Designing an antibody against an IrrE N-terminal-like domain-containing protein

A lysine near the amino terminus of the target, an IrrE N-terminal-like domain-containing protein, sits in a ring of polar groups from the starting antibody's light chain. Glutamates share its helix, and the heavy chain covers a hydrophobic patch formed near the target's other end. All structures and binding effects described here are computed, and none is measured.

Target sequence: MKKKEIFELAKKLATEYRSDPKRLAKELGIVVKYRSFNNHSGSCIRMNGKQLIVINTRMSTLKQLFVLAHEIAHLLLHPYEATIIRYFSFSESKIEFEANYFAVVFFSESEIEFEEDEEIKQLINNIIL

Starting antibody Fv: VH: EVKLEESGGGLVQPGGSMKLSCATSGFSRNYWKVDWVRQSPEKGLEWVAEIIVIFGVSATYYAESVKGRFTISRDDSKRRVYLQMNTLRAEDTGIYYCTGEGPLISGFAYWGQGTLVTVSA VL: DVVMTQTPLSLPVSLGNQASISCRSSQSLLSYFGDNFLHWYLQKPGQSPKLLIYKASNRLSGVPDRFSGSGSGTDFTLKISRVEAEDLGVYFCSQGRGDPSTFGSGTKLEIK

Backbone model:
């Protein structure tokens, strides 16, 4: 999947849903739950036509929003790779790059200040370079 | 609405340098992109260089024909993007446009009026 | 690079008649999500190019409905149902799927 194609989709959805990943999840019929884990990320599950995202509440509010958009991206971009996704999604795989790129672009139309989070700032540097 | 206006073109000898300016307005805070496109009778429309800015972080990209000779920079306080052109060649002659993207496409939606660059002995 | 081939290079037309311009790409412009990254521009004499149609068939706001774009993949067509004097100029196609973005050589629409 080409980077430009992900960009166009993310910008279109950002415009339509005002860069709000909770609104996007609701429109797509995705159930979002918030739970505390030992791992500091989230997961997405597609099973029997149902879609679920679980977000780790131990993260900051900014990270929770980012991870929500990231997991939505897996459900949109990787429909045949979608599994019971666990925290090990830190890999530098093409799938993880694509999900992170979608999330960055999805929030680019908003006034959110991701540059205040050093982890997200580093991720942005790695994605656009 | 995105608006762009180029300036700084003119006559220059081969091997010389020139700096183009693009006055910009209408870009969003956390994301914008400017592409330079040139037009010549021999090659038509040709993408030259790009600057993309996301959450204050910028990246620049260049066509192979200009890589190492051209540099994009920005001045956010003046809302300007610059194209520094060094070691100019006759084939760099053309009209240079700065362009911006629209909400529905990622490129060339808005064009400035262009500035003519002539590289001639 | 993706090569964009426009035909014809010159298109003489009588006012009121239909004009048809072809653009062919060396690689498919159809994205994974079903969008064709093919765009049409008009450059009137002495002016910069102006976007007319984006993603093969979508008219930009303010573009008359006598302009229509069609096609998918590698073959695309711009039609003008009833040419008016304000439509005269050079038409370009561009592709935004491959890196770098590339343009066709142009089609000059002129009075027969």
């Amino acid at each position: 999947m080409k980077k430009k194609e992900i960009f166009e989709l993310a910008k279109k959805l950002a415009t339509e849903y005002r860069s709000d990943p909770k609104r996007l999840a609701k429109e797509l019929g995705i159930v979002v739950k918030y739970r505390s884990f030992n791992n500091h990320s989230g997961s997405c599950i597609r099973m029997n036509g149902k879609q679920l995202i679980v977000i780790n509440t131990r993260m900051s509010t900014l990270k929770q929003l980012f991870v929500l958009a990231h997991e939505i991206a897996h459900l949109l971009l990787h429909p045949y790779e979608a599994t019971i996704i666990r925290y090990f999604s830190f890999s530098e795989s093409k799938i993880e790059f694509e999900a992170n790129y979608f999330a960055v672009v999805f929030f680019s139309e908003s006034e959110i200040e991701f540059e205040e989070d050093e982890e997200i700032k580093q991720l942005i540097n790695n994605i656009i370079l | 609405e995105v608006k762009l206006e180029e300036s700084g073109g003119g006559l220059v000898q081969p091997g010389g340098s020139m700096k183009l300016s693009c006055a910009t307005s209408g870009f969003s805070r956390n994301y914008w992109k400017v592409d330079w496109v040139r037009q010549s009778p021999e090659k038509g429309l040709e993408w030259v260089a790009e600057i993309i800015v996301i959450f204050g972080v910028s990246a620049t990209y260049y066509a192979e024909s200009v890589k190492g000779r051209f540099t994009i920079s920005r001045d956010d306080s003046k809302r300007r993007v610059y194209l520094q052109m060094n070691t100019l060649r006759a084939e760099d002659t053309g009209i240079y446009y700065c362009t911006g993207e629209g909400p529905l496409i990622s490129g060339f939606a808005y064009w400035g009026q262009g500035t003519l660059v002539t590289v001639s002995a | 690079d993706v090569v964009m081939t426009q035909t014809p290079l010159s298109l003489p037309v009588s006012l009121g008649n239909q004009a048809s311009i072809s653009c062919r790409s060396s690689q498919s412009l159809l994205s994974y999500f079903g969008d064709n990254f093919l765009h049409w521009y008009l450059q009137k004499p002495g002016q910069s190019p102006k976007l007319l149609i984006y993603k093969a068939s979508n008219r930009l706001s303010g573009v008359p409905d006598r302009f229509s774009g069609s096609g998918s993949g590698t073959d695309f067509t711009l039609k003008i149902s009833r040419v008016e004097a304000e439509d005269l100029g050079v038409y370009f196609c561009s592709q935004g799927r491959g890196d770098p973005s590339t343009f066709g050589s142009g089609t000059k629409l002129e009075i027969k």

Numbering is sequential along each chain. Antibody residues are marked heavy or light, and all others belong to the target. Each variant is made from the working design, the best so far, and compared with it.

What does light p.Gly96Arg do in CDR-L3, where the glycine backbone hydrogen-bonds to target Lys4? The mutation is predicted to be beneficial and enters the working design. Arginine keeps the backbone bond and adds no contact of its own. Elsewhere, heavy Arg29 reaches Glu111 and heavy Leu104 meets Lys12 and Thr15, while CDR-H3 loses contacts with Phe7. The benefit may be indirect, arising from how the loops settle.

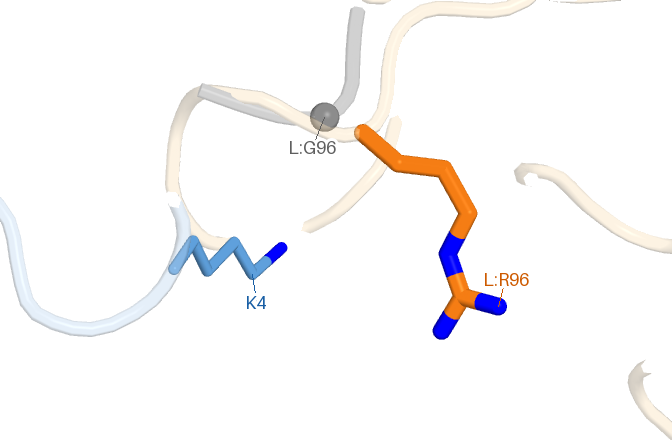
Light p.Gly96Arg is shown beside target Lys4, with the old side chain gray, the new one orange and the target blue. These views use one predicted model apiece and draw its polar contacts as dashes; the discussion ignores those that don't recur across predictions.

What if CDR-L3 takes light p.Arg97Tyr, p.Asp99Ala and p.Ser101Ile together? The arginine forms a salt bridge with target Glu5 and lies near Lys2, the aspartate pairs with Lys4, and the serine now has no steady partner. Predicted affinity is far lower, and the variant is dropped. The antibody cannot be placed reliably on the target. Losing the salt bridges is a likely cause, though the mutations cannot be separated.

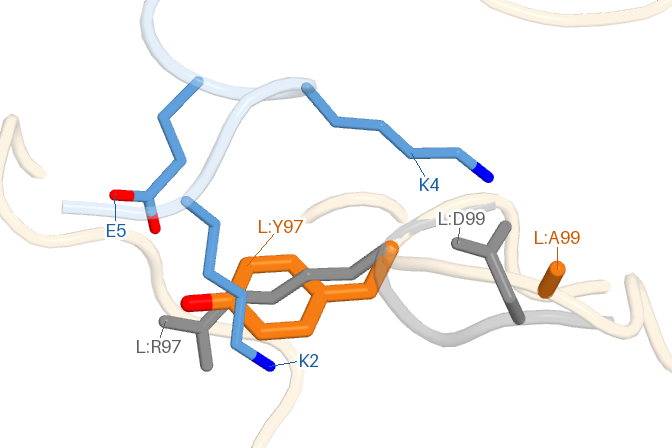
Light p.Arg97Tyr and p.Asp99Ala are overlaid on the earlier pose near target Lys2, Lys4 and Glu5.

How do heavy p.Val57Arg, heavy p.Leu104Ala and light p.Asp35Leu fare? The CDR-H2 valine rests on target Ile124, Asn125 and Ile128, the CDR-H3 leucine touches Lys12 and Thr15, and the CDR-L1 aspartate makes no lasting contact. The variant scores above the working design, and all three mutations carry forward. Heavy Arg57 lies along Ile124 and Asn125 and bonds to the Asn125 backbone. The backbone of heavy Ala104 bonds to Glu109, and light Leu35 settles against Glu8 and Lys12. Any of these could help, as could removing a negative charge near Glu8.

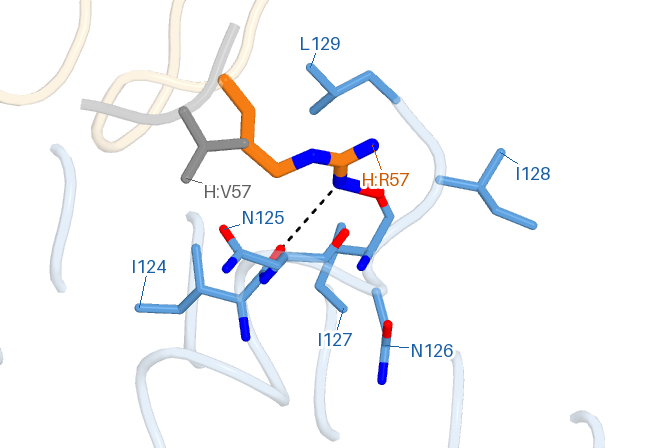
Heavy p.Val57Arg appears with target Ile124 through Leu129.

What follows from heavy p.Ser28Leu with light p.Tyr32Phe and p.Leu35Phe? The CDR-H1 serine hydrogen-bonds to target Glu111. In CDR-L1, the tyrosine touches Met1 and bonds through its backbone to Glu5, while the leucine meets Glu8 and Lys12. The predicted effect is negative, so none is kept. Light Phe32 preserves the tyrosine's contacts and light Phe35 adds Leu9, but heavy Leu28 trades its hydrogen bond for contact with Glu109, which heavy Pro103 and Ala104 leave. The lost polar bonds may outweigh the added packing.

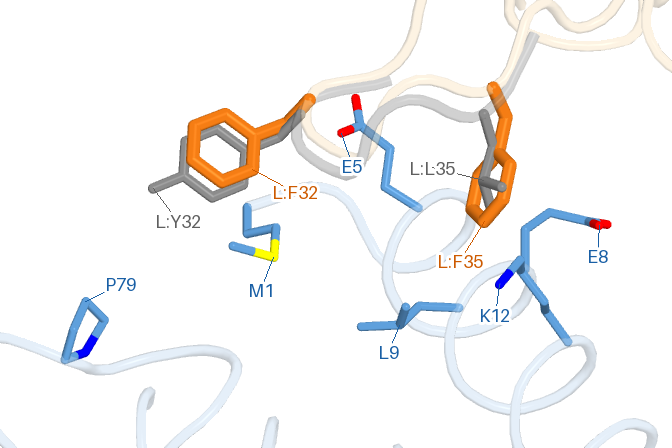
Light p.Leu35Phe and p.Tyr32Phe are shown with target Met1, Glu5, Glu8, Leu9 and Lys12.

What does heavy p.Arg57Ile do, given that the arginine lies against target Ile124 and Asn125 and bonds to the latter's backbone? It is predicted to be strongly deleterious, and arginine stays. Isoleucine touches Ile124, Asn125 and Ile128, as valine did, but its side chain cannot donate a hydrogen bond. CDR-H3 also loses bonds to Glu8 and Glu109. This suggests that the target's tail favors a long hydrogen-bond donor over hydrophobic contact alone.

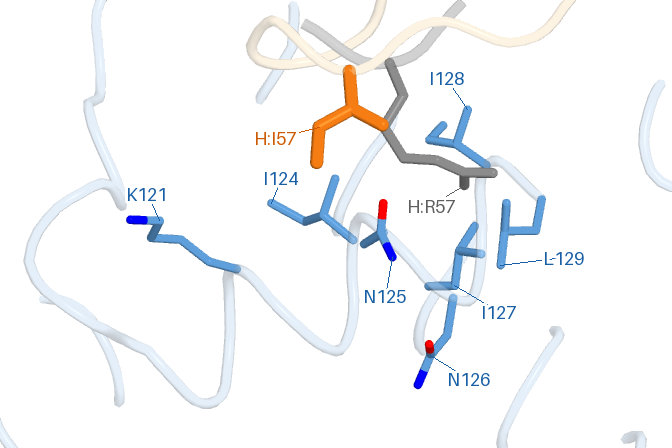
Heavy p.Arg57Ile is drawn with target Lys121 and Ile124 through Leu129.

What about light p.Arg96Glu, where the arginine now only grazes target Lys4? The variant scores far below the working design and is set aside. No dependable binding arrangement emerges, and so slight a contact does not explain why. Charge may matter, since the facing helix carries Glu5 and Glu8, or the residue may help shape the loop.

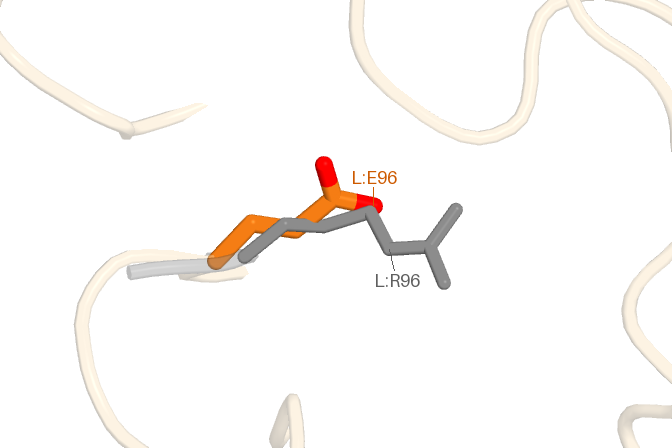
Light p.Arg96Glu is shown with no target residue close enough to draw.

How does light p.Tyr32Lys affect a position that touches target Met1 and bonds through its backbone to Glu5? Predicted affinity is higher, and lysine joins the working design. Both contacts persist, and heavy Ile52 gains contact with Leu129. The local contacts offer no explanation, though a positive charge may suit the surroundings of Glu5 even without a salt bridge.

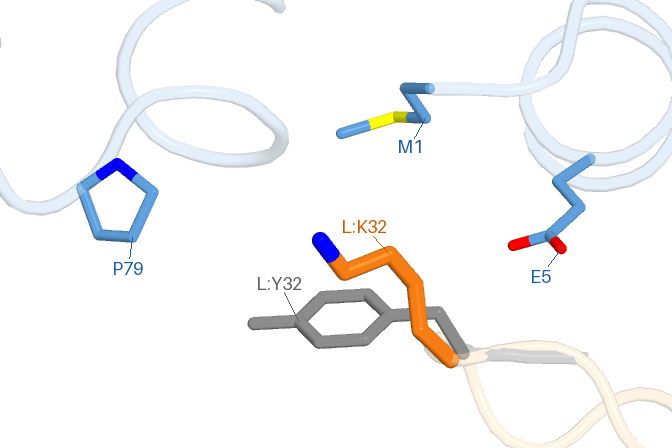
Light p.Tyr32Lys appears with target Met1, Glu5 and Pro79.

What happens when light p.Leu35Pro replaces the leucine resting on target Glu8 and Lys12? The mutation is predicted to destabilize the complex greatly, so leucine remains. Proline makes no steady contact, and the heavy chain loses contacts with Phe7, Glu111 and Ile112. Leucine probably reaches the carbon stems of the charged side chains, whereas proline is shorter and may bend the loop.

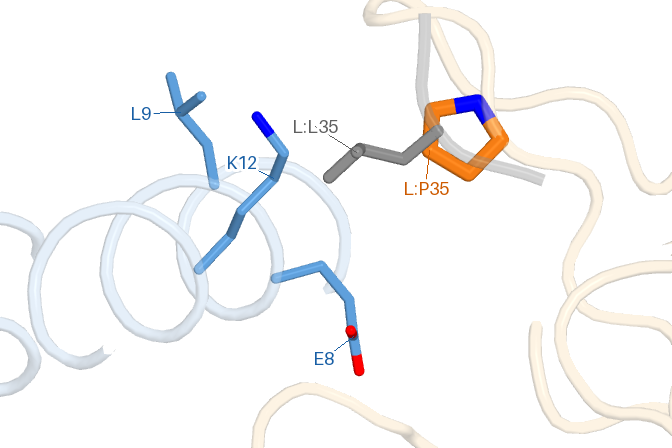
Light p.Leu35Pro is shown near target Glu8, Leu9 and Lys12.

What is the effect of heavy p.Ser28Gly, p.Arg29Ser and p.Arg57Asp? Heavy Ser28 bonds to target Glu111, heavy Arg29 forms salt bridges with Glu111 and Glu113, and heavy Arg57 now bonds to the backbone of Ile124, Asn125 and Ile127. The predicted effect is strongly negative, and the working design stands. The variant's position on the target is uncertain. Plausibly, the acidic loop loses its countercharge while aspartate faces backbone oxygens to which it cannot donate a bond.

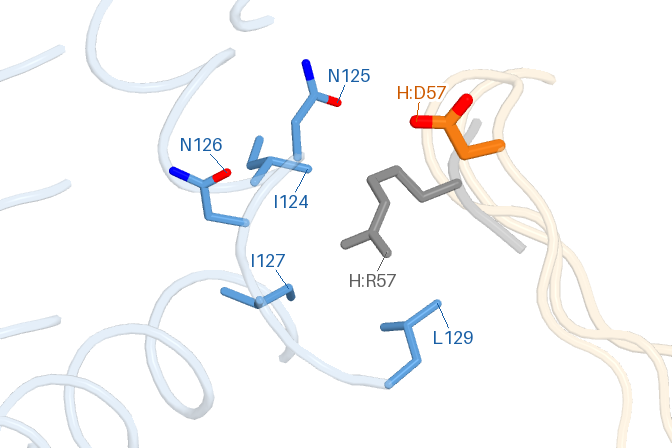
Heavy p.Arg57Asp is overlaid on the earlier pose beside target Ile124 through Ile127 and Leu129.

How do heavy p.Ile52Val, heavy p.Ser58Met and light p.Gly98Lys compare? In CDR-H2, the isoleucine touches target Phe7 and Leu129 and the serine just brushes Leu129, while the CDR-L3 glycine backbone bonds to Lys4. Together they are predicted to be highly deleterious and are discarded. The modelled complex is too uncertain to show new contacts. Valine may leave a gap, or either larger residue may crowd the interface.

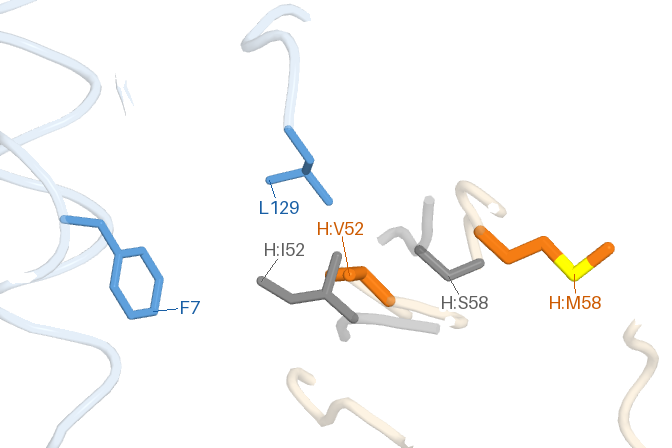
Heavy p.Ile52Val and p.Ser58Met are superimposed on the earlier pose with target Phe7 and Leu129.

What does light p.Ser31Arg do where the CDR-L1 serine sits against target Glu5? Predicted affinity is much lower, and serine is retained. Arginine forms a salt bridge with Glu5, but the heavy chain loses contacts with Glu111, Leu129 and the Ile124 backbone. Glu5 already pairs with light Arg97, so another arginine may add little while its bulk shifts the antibody.

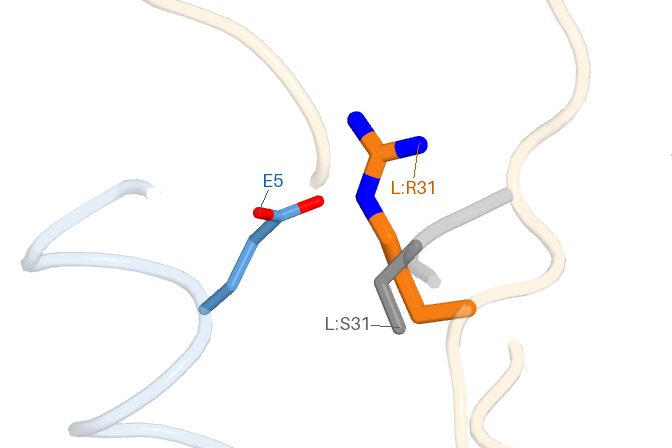
Light p.Ser31Arg is drawn beside target Glu5.

What if heavy p.Pro103Leu replaces the CDR-H3 proline that leans on target Glu109? The variant scores far below the working design and is not kept. Leucine still touches Glu109 and its backbone bonds to Lys11, but heavy Ile52 leaves Phe7 and Leu129, and heavy Ser28 loses Glu111. Proline's rigidity may hold the loop in a shape that lets its neighbors fit.

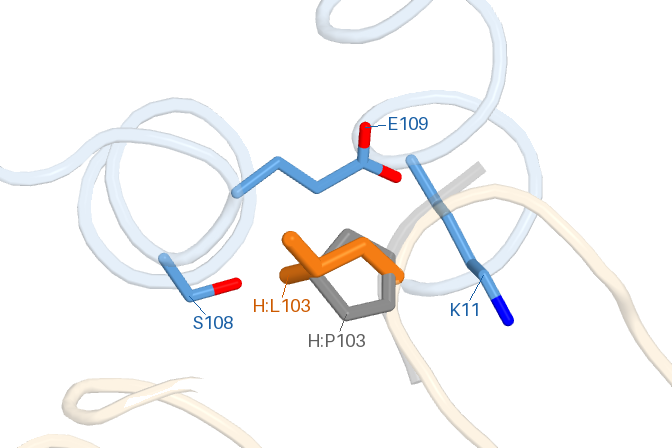
Heavy p.Pro103Leu appears with target Lys11, Ser108 and Glu109.

How does light p.Ser31Gly fare, removing the side chain that touches target Glu5? It is predicted to be roughly neutral, and the working design keeps serine. Glycine scarcely reaches Glu5, and other contacts hold. Set beside the arginine result, this suggests that small size matters more here than the hydroxyl.

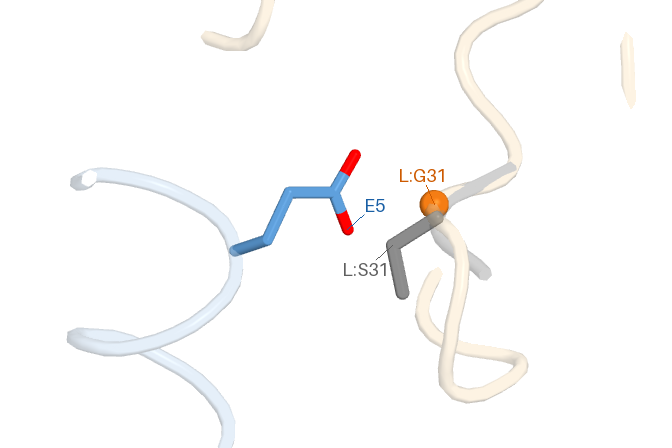
Light p.Ser31Gly is shown next to target Glu5.

What comes of heavy p.Gly102Ser with light p.Leu29Val and p.Arg97Tyr? The CDR-H3 glycine backbone bonds to target Lys11, the CDR-L1 leucine has no stable target contact, and the arginine pairs with Glu5 near Lys2. The set is predicted to destabilize the complex severely and is dropped. Heavy Ser102 keeps the backbone bond, light Val29 finds no steady partner, and light Tyr97 hydrogen-bonds to Glu5 and, through its backbone, to Lys4. Heavy Ser28 loses Glu111 and heavy Arg57 loses Ile124. A neutral bond may be a poor substitute for the salt bridge, but tyrosine is not tested alone.

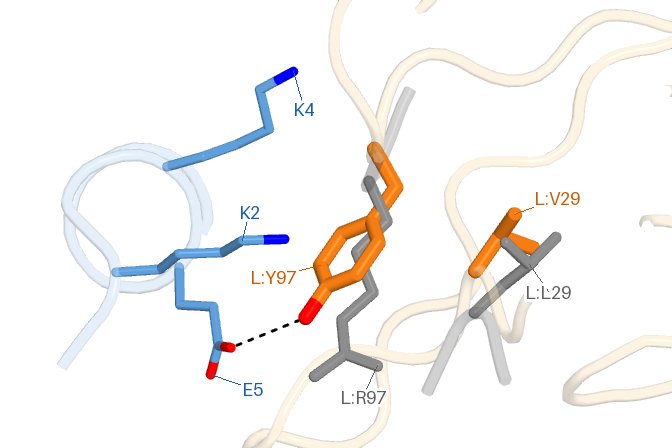
Light p.Arg97Tyr and p.Leu29Val are drawn with target Lys2, Lys4 and Glu5.

What about heavy p.Arg29Gly, heavy p.Pro103Val and light p.Ser31Val? The arginine pairs with target Glu111 and Glu113, the proline touches Glu109, and the serine touches Glu5. Predicted affinity falls sharply, so none carries forward. The valines keep their predecessors' contacts, and the CDR-H1 backbone bonds to Ser108, Ser110 and Glu111. However, the arginine's salt bridges vanish, as does the one between heavy Glu101 and Lys11. Lost charge pairing may be responsible, though either valine could contribute.

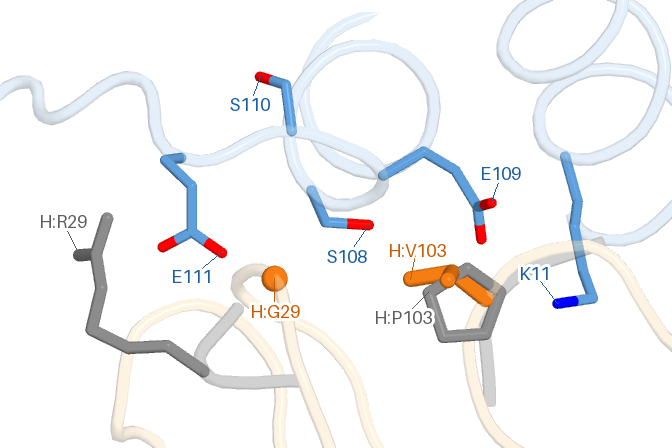
Heavy p.Arg29Gly and p.Pro103Val appear with target Lys11 and Ser108 through Glu111, with the earlier antibody laid onto the new pose.

What does heavy p.Phe55Thr do where the CDR-H2 ring nestles among target Val104, Phe107, Ser108, Ile112, Phe114 and Ile124? The predicted effect is large and negative, and phenylalanine stays. The variant has no trustworthy placement on the target. Threonine is probably too small and polar to fill this hydrophobic pocket.

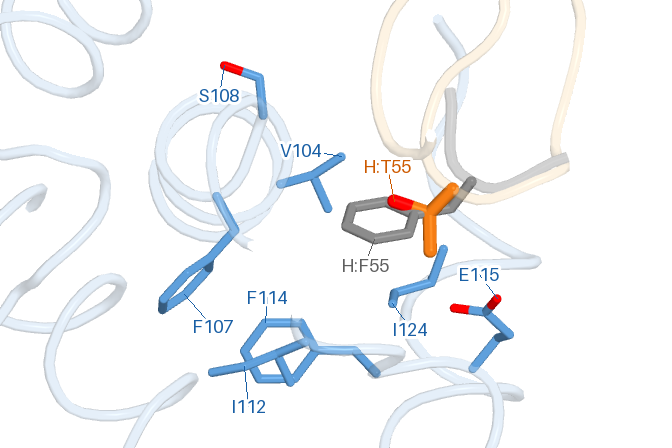
Heavy p.Phe55Thr is shown among target Val104, Phe107, Ser108, Ile112, Phe114 and Ile124.

The best design overall carries heavy p.Val57Arg and p.Leu104Ala with light p.Tyr32Lys, p.Asp35Leu and p.Gly96Arg. It scores far above the starting antibody, and its interface is predicted with confidence.

Its sequence: VH: EVKLEESGGGLVQPGGSMKLSCATSGFSRNYWKVDWVRQSPEKGLEWVAEIIVIFGRSATYYAESVKGRFTISRDDSKRRVYLQMNTLRAEDTGIYYCTGEGPAISGFAYWGQGTLVTVSA VL: DVVMTQTPLSLPVSLGNQASISCRSSQSLLSKFGLNFLHWYLQKPGQSPKLLIYKASNRLSGVPDRFSGSGSGTDFTLKISRVEAEDLGVYFCSQRRGDPSTFGSGTKLEIK

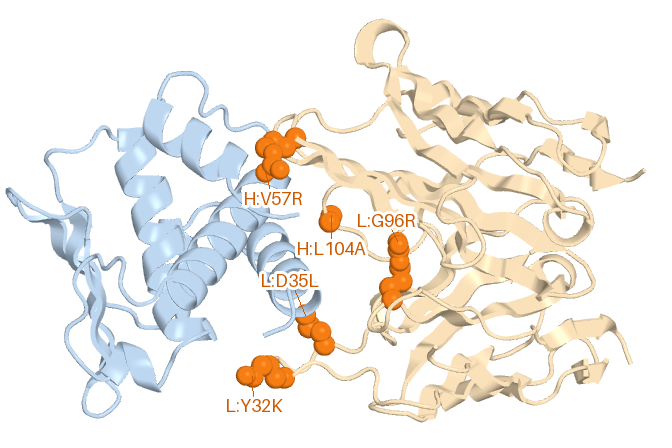
The whole final complex is shown with the target pale blue, the antibody pale orange and side chains that differ from the start as orange spheres.

What, then, does this target want from a binder? On the heavy chain, the predictions favor a large hydrophobic side chain, Phe at position 55, in the pocket around target Phe107 and Phe114. They also favor a long donor, heavy Arg57, against the backbone of the target's tail, and a rigid heavy Pro103 beside Glu109. On the light chain, they favor Leu at position 35 against target Glu8 and Lys12, a small residue at 31, and positive side chains at 32 and 96, whose benefit the direct contacts leave unexplained.

The predictions also support keeping the salt bridges from heavy Arg29 to Glu111 and Glu113, light Arg97 to Glu5, and light Asp99 to Lys4, although that evidence comes only from combined mutations. They disfavor a small polar residue at heavy 55, a purely hydrophobic one at heavy 57, leucine at heavy 103, an acid at light 96, proline at light 35, and bulk at light 31, even when it brings a new salt bridge.